A glutamate near the start of a helix sits at the center of this site on a bacterial DUF6429 domain-containing protein, with several side chains of a designed nanobody gathered around it. Nothing here is measured in a lab: the structures are predicted, and every outcome is a computed judgment of the interface.

The target sequence: MEINTQRIDEAVLALLYLGLHERNRAWKGFDWDAMGRLHEKGFITDPVGKAKSVAFTEEGLQEARRVFELLFSR

The starting nanobody: QVQLQESGGGLVQAGESLRLSCAASGGIDSIGRMGWFRQAPGKEREFVASITVSSGNTYAMDFVKGRFTISRDNSKNTLYLQMNSLKPEDTAVYYCAARVKDDDDGEYPLSYYWGQGTQVTVSS

With each chain numbered sequentially, that glutamate is target E59. Binder R99 forms a salt bridge with it, Y112 gives it a hydrogen bond, and framework residues F37 and F47 rest against it. Nearby, binder R33 and Y59 meet the target's E40 to F43 stretch, where another helix runs into a loop.

## N57D, L110N and Y112F

What happens with N57D in CDR2, plus L110N and Y112F in CDR3? The calculation strongly disfavors the variant and cannot place it reliably.

Binder N57 starts out hydrogen bonded to target E40, which an aspartate would probably repel. L110N puts a polar group where leucine covers target T45 and T57, and Y112F removes the hydroxyl available for bonding to target E58 and E59. Any of these could contribute.

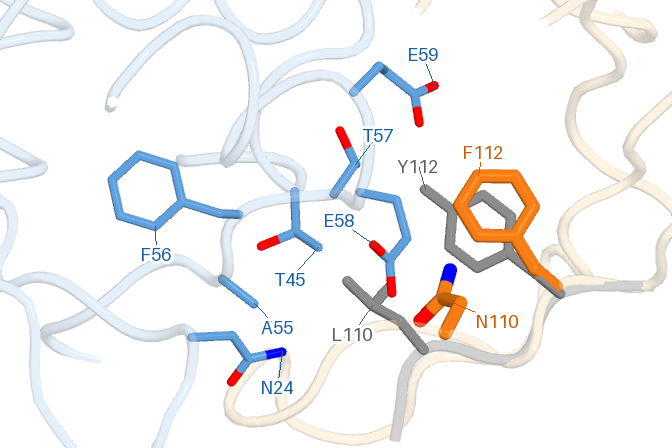
Y112F and L110N laid onto the earlier pose near target T45, T57, E58 and E59, with old side chains gray, new ones orange and target residues blue. Each close-up shows one of several predicted models, with close polar atoms joined by dashes; the discussion ignores those that don't recur across predictions.

## N57R, R99D and D105M

How does rearranging charge with N57R, R99D and D105M fare? This variant is heavily disfavored, with no dependable pose.

R99D is the likeliest cause, since it replaces the positive partner of target E59 with a short, negative side chain. Binder D105 only grazes target A51, so seems to have less to lose.

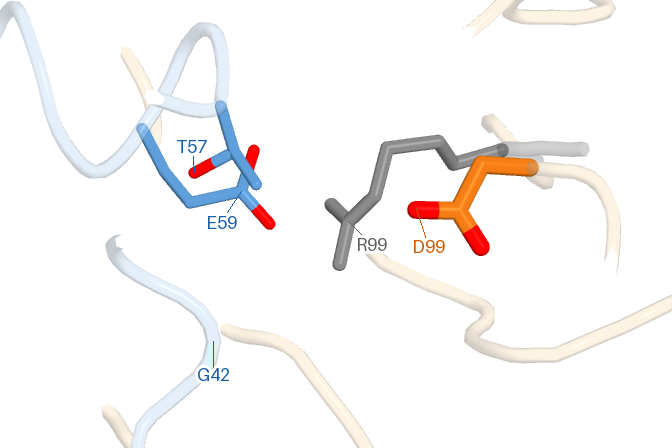
R99D beside target G42, T57 and E59.

## Y59Q, R99K, G106F and Y112W

What about Y59Q, R99K, G106F and Y112W together? They are disfavored by a wide margin, and the binder's placement becomes uncertain.

Glutamine lacks the ring that binder Y59 lays against target K41 and F43. Lysine stays positive and tryptophan stays aromatic, but both move their hydrogen bond donors. G106F may also constrain a stretch of CDR3 backbone that bonds to target R25.

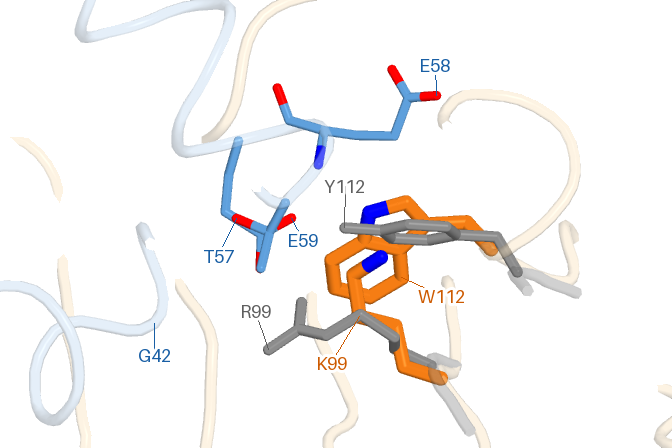
Y112W and R99K overlaid on the earlier pose, with target G42, T57, E58 and E59.

## D29S, T52R, D105S and L110I

Where do D29S, T52R, D105S and L110I take the design? The calculation favors them, and this variant becomes the current lead.

In CDR2, R52 forms a salt bridge with target E40, where threonine had no lasting contact. Binder I110 keeps leucine's packing against target T45 and T57, while positions 29 and 105 stay peripheral. Elsewhere, binder M61 settles against target E63 and binder D102 against target H39, though two backbone hydrogen bonds go. The new charge pair may help, but no swap is tested alone.

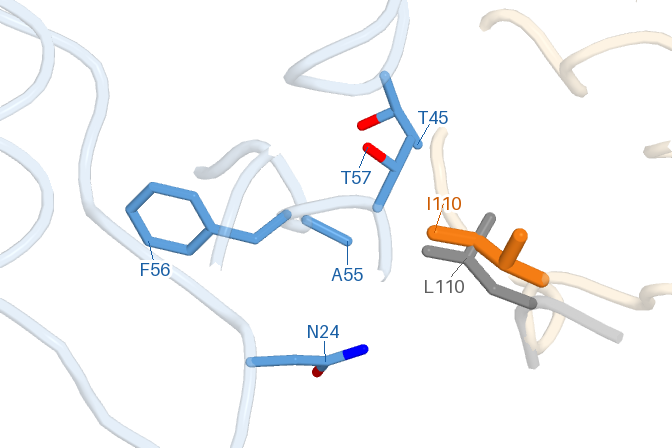
L110I among target N24, T45, A55, F56 and T57.

## S55G and V100N

What do S55G in CDR2 and V100N in CDR3 do? The pair is favored, and both join the current lead.

Glycine gives up serine's hydrogen bond to target E40, and binder position 100 has no stable contact either way. Binder N57 also lets go of E40, but binder R33, R45 and D102 gain backbone-mediated hydrogen bonds with target K41, Q62 and D46, respectively. The benefit may come indirectly, from how the loops settle.

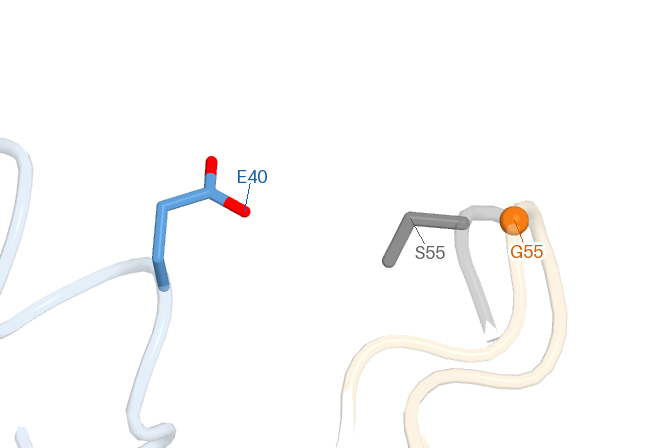
S55G next to target E40.

## I28T, N57T and E107D

Do I28T, N57T and E107D shift the balance? The calculation has no real preference, so the current lead stays.

All three lie at the margins. Binder position 28 remains off the target, 57 still brushes target E40, and 107 loses only a faint touch on target R25. A new salt bridge between binder E44 and target R65 brings no evident net gain.

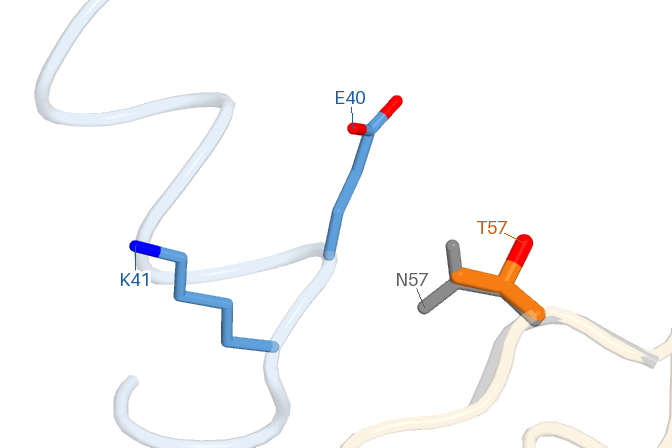
N57T near target E40 and K41.

## R52S, Y59L, R99Y and Y112R

What follows from R52S, Y59L, R99Y and Y112R? The combination is strongly disfavored and yields no trustworthy pose.

It removes the arginines that pair with target E40 and E59, along with the tyrosines lying against target F43 and E58. An arginine at binder position 112 might seem suited to this acidic patch, but it does not rescue the set.

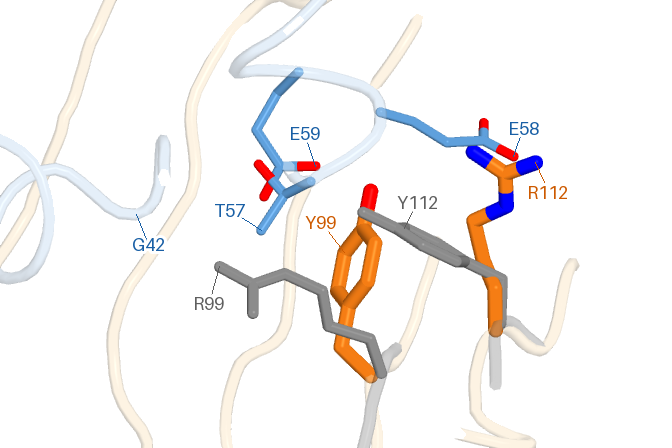
Y112R and R99Y superimposed on the earlier pose, beside target G42, T57, E58 and E59.

## R33S and N57Q

How are R33S in CDR1 and N57Q in CDR2 received? The calculation disfavors them sharply.

Binder R33 reaches the backbone of target E40 and K41 and lies over G42. Arginine suits a helix end like this, where exposed carbonyls can accept hydrogen bonds. Serine loses those contacts, and binder R99 and D102 each lose a hydrogen bond too. Position 57 is marginal before and after, which points toward R33S.

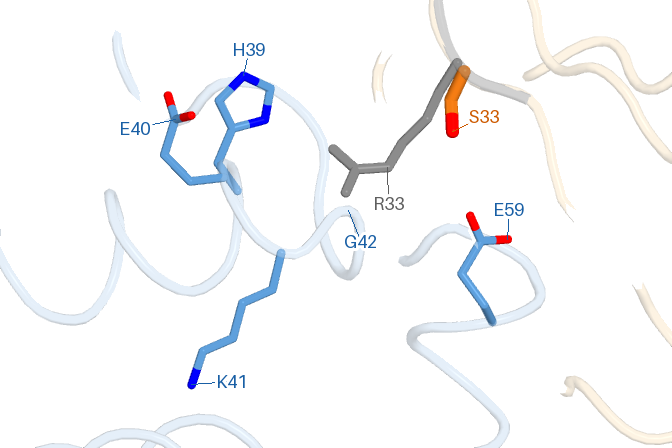
R33S with target H39, E40, K41, G42 and E59.

## R33K and Y59K

What if R33K and Y59K bring in two lysines? The variant is strongly disfavored, and its position on the target is unresolved.

R33K keeps the charge but loses the branched head that can bond to two carbonyls at once. Y59K trades a ring for a positive charge beside target K41, possibly adding repulsion to lost packing.

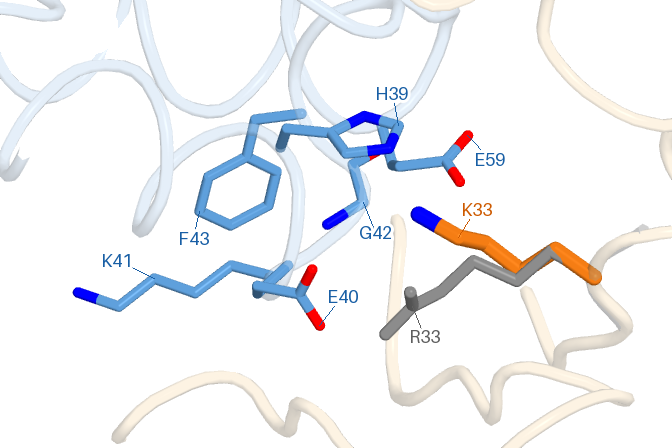
R33K laid onto the earlier pose, near target H39 through F43 and E59.

## N57Y, R99S, D104N and Y112F

How do N57Y, R99S, D104N and Y112F compare with the current lead? They are heavily disfavored, with no reliable pose.

Serine cannot replace binder R99's salt bridge, and phenylalanine lacks Y112's hydroxyl, so target E59 stands to lose both polar partners. That probably outweighs changing binder D104, which only skims target G49 and K50.

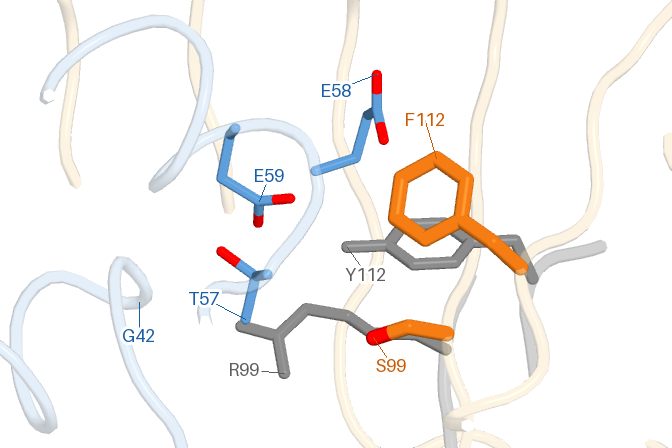
Y112F and R99S around target G42, T57, E58 and E59.

## I28T, S105L and S111I

What comes of I28T, S105L and S111I? The calculation favors this variant, and all three swaps enter the current lead.

The contacts do not explain why. Binder positions 28 and 111 make no lasting contact, and 105 exchanges a light touch on target A51 for one on target T45. Binder D102 even loses its hold on target D46.

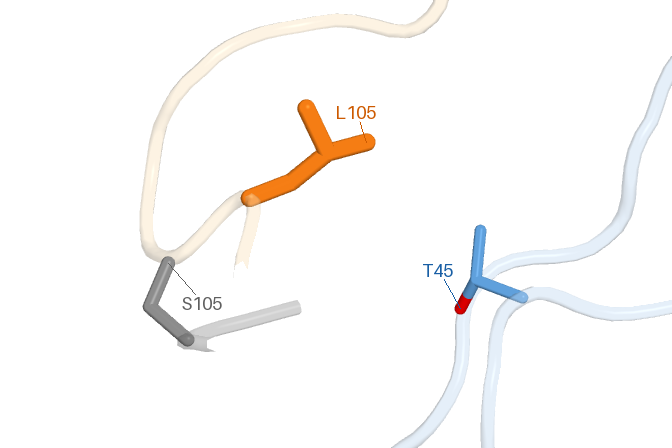
S105L near target T45, with the old binder laid onto the new pose.

## R99K, D102F and L105Y

What is the effect of R99K, D102F and L105Y, all in CDR3? They are disfavored by a large margin.

Lysine keeps arginine's contacts with target G42, T57 and E59, and Y105 finds packing against target K50. Phenylalanine at 102 still meets target T45 but cannot make aspartate's hydrogen bond to target H39. That loss is a plausible cause, though lysine may also be an imperfect substitute.

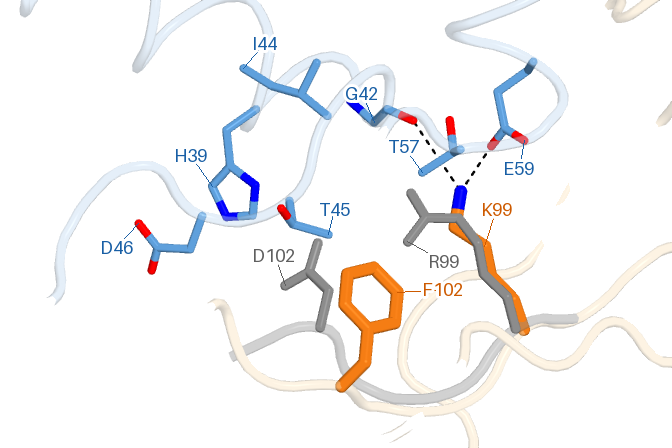
R99K and D102F with target H39, G42, T45, T57 and E59.

## R52S, N57S, D102Y and I111S

How does the design respond to R52S, N57S, D102Y and I111S? The calculation strongly disfavors the result.

By now binder R52 only grazes target H39, and I111 is off the interface. Serine at 57 preserves the bond to target E40's backbone. The clearest change is at 102, where tyrosine loses aspartate's contacts with target H39 and T45, suggesting that a large ring fits poorly.

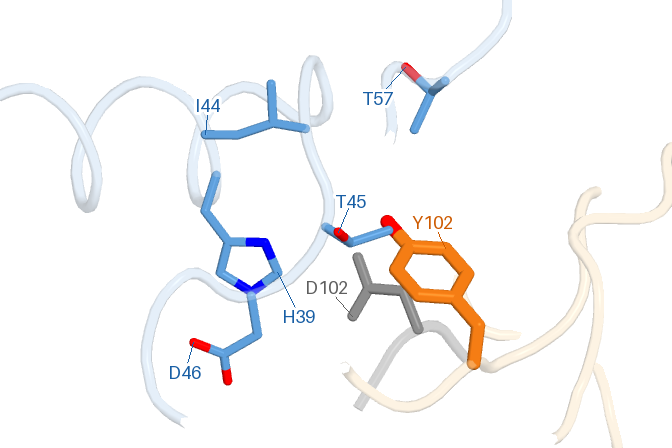
D102Y beside target H39, I44, T45, D46 and T57.

## G55S, N57S and D102E

And the chemically modest G55S, N57S and D102E? These are disfavored, though less severely.

Glutamate keeps the hydrogen bond to target H39 but loses the packing on T45, so length may matter as well as charge. Both serines reach target E40, S55 only faintly. Framework contacts with target Q62 and E63 also disappear, while binder R45 gains a salt bridge to target E58.

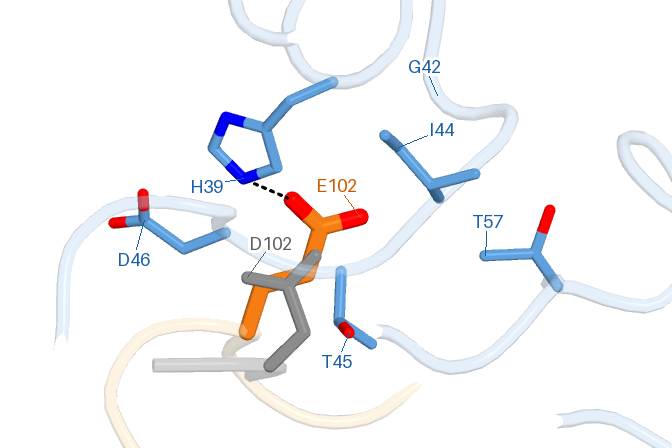
D102E near target H39, G42, T45 and D46.

## Y59M and R99S

Where does pairing Y59M with R99S land? It is strongly disfavored, and no convincing pose emerges.

Methionine is hydrophobic but lacks the flat face that tyrosine offers target K41 and F43. Serine is neutral and probably too short to span target G42, T57 and E59 as arginine does.

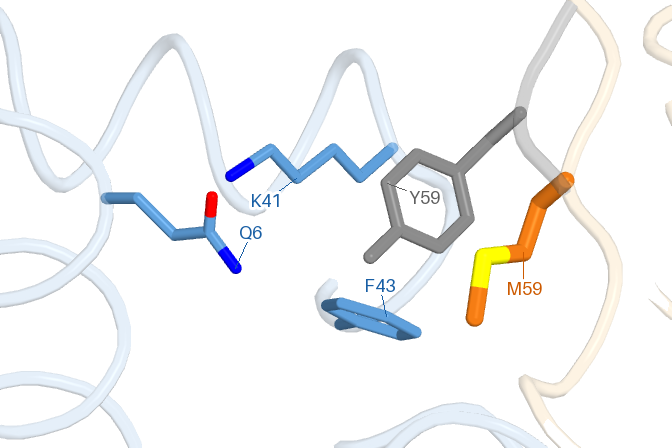
Y59M with target Q6, K41 and F43.

## R33K, Y59H, D102T and G106N

What happens when R33K, Y59H, D102T and G106N alter all three CDRs? The calculation heavily disfavors the variant and leaves its placement in doubt.

Histidine offers target F43 a smaller, more polar ring, lysine changes the donor facing target E40's backbone, and threonine removes the carboxylate beside target H39. Their separate costs are unknown.

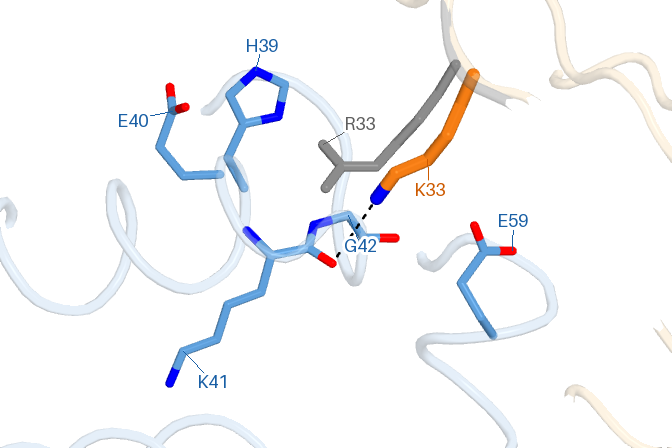
R33K beside target H39, E40, K41, G42 and E59.

## R33Y, N57Q and D102W

What do R33Y, N57Q and D102W bring? The set is sharply disfavored.

Tyrosine at 33 still covers target G42, but bonds to the backbone of H39 instead of E40. Glutamine at 57 loses its predecessor's bond to that same E40 backbone, and tryptophan at 102 holds neither target H39 nor T45. Extra bulk seems a poor exchange for these polar contacts.

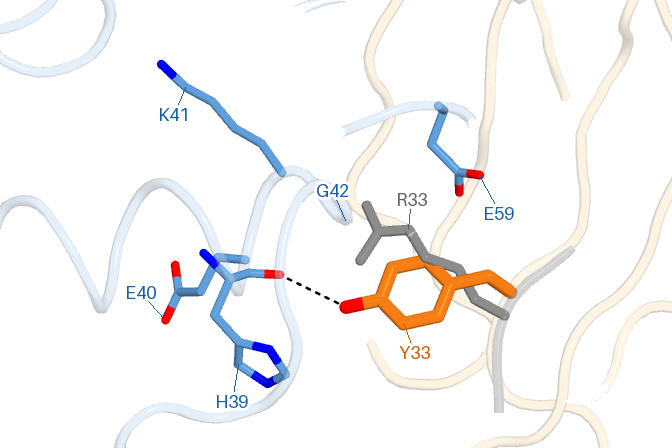
R33Y among target H39, E40, K41, G42 and E59.

## R33K, Y59I, D102G and Y112R

How do R33K, Y59I, D102G and Y112R turn out? They are strongly disfavored by the calculation, which finds no secure pose.

Both interface tyrosines go, glycine leaves no side chain for target H39 or T45, and lysine offers fewer donors to the target backbone. Several losses probably add up.

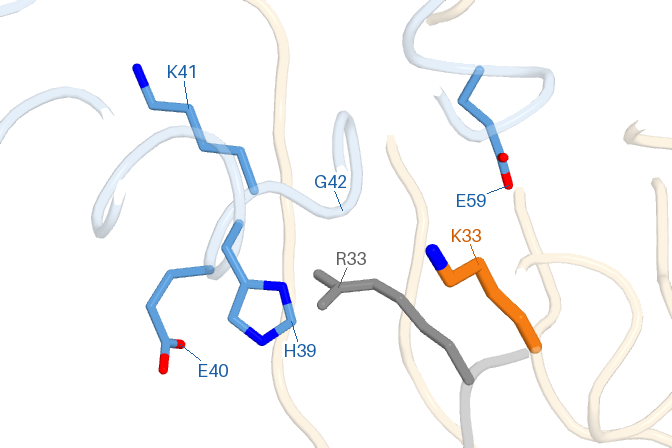
R33K with target H39 through G42 and E59.

## The design that emerges

The best design carries I28T, D29S, T52R, S55G, V100N, D105L, L110I and S111I, and the calculation strongly favors it over the start, with a confidently predicted interface.

Its sequence: QVQLQESGGGLVQAGESLRLSCAASGGTSSIGRMGWFRQAPGKEREFVASIRVSGGNTYAMDFVKGRFTISRDNSKNTLYLQMNSLKPEDTAVYYCAARNKDDDLGEYPIIYYWGQGTQVTVSS

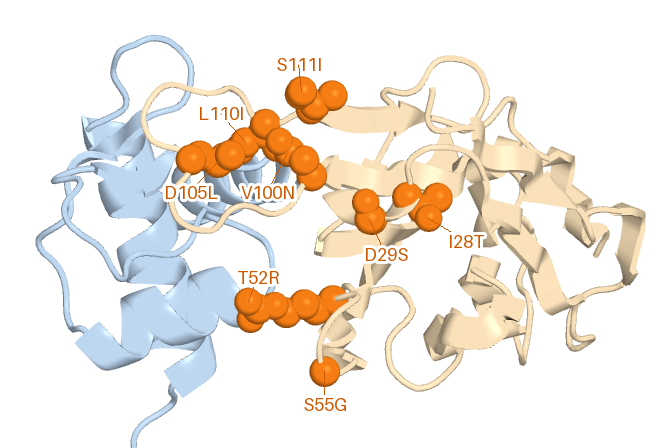
The final complex, with the target pale blue, the binder pale orange and side chains that differ from the start as orange spheres.

## What this target wants

The predictions favor keeping the central contacts and varying their surroundings. Because swaps always come in groups, each position's role is an inference.

Around target E59, they favor binder R99 for the salt bridge and Y112 for its ring and hydroxyl, backed by framework F37 and F47. Along target E40 to F43, they favor binder R33 for backbone hydrogen bonding and Y59 for aromatic packing. A short aspartate at binder 102 reaches both target H39 and T45, while leucine or isoleucine at 110 covers target T45 and T57. Binder R45, N57 and M61 add supporting contacts.

The things to avoid are bulky rings at binder 102, loss of the positive charge at 99, and replacement of R33, Y59 or Y112, even by similar residues. Gains in predicted binding come with swaps mostly at the rim of the interface or outside it.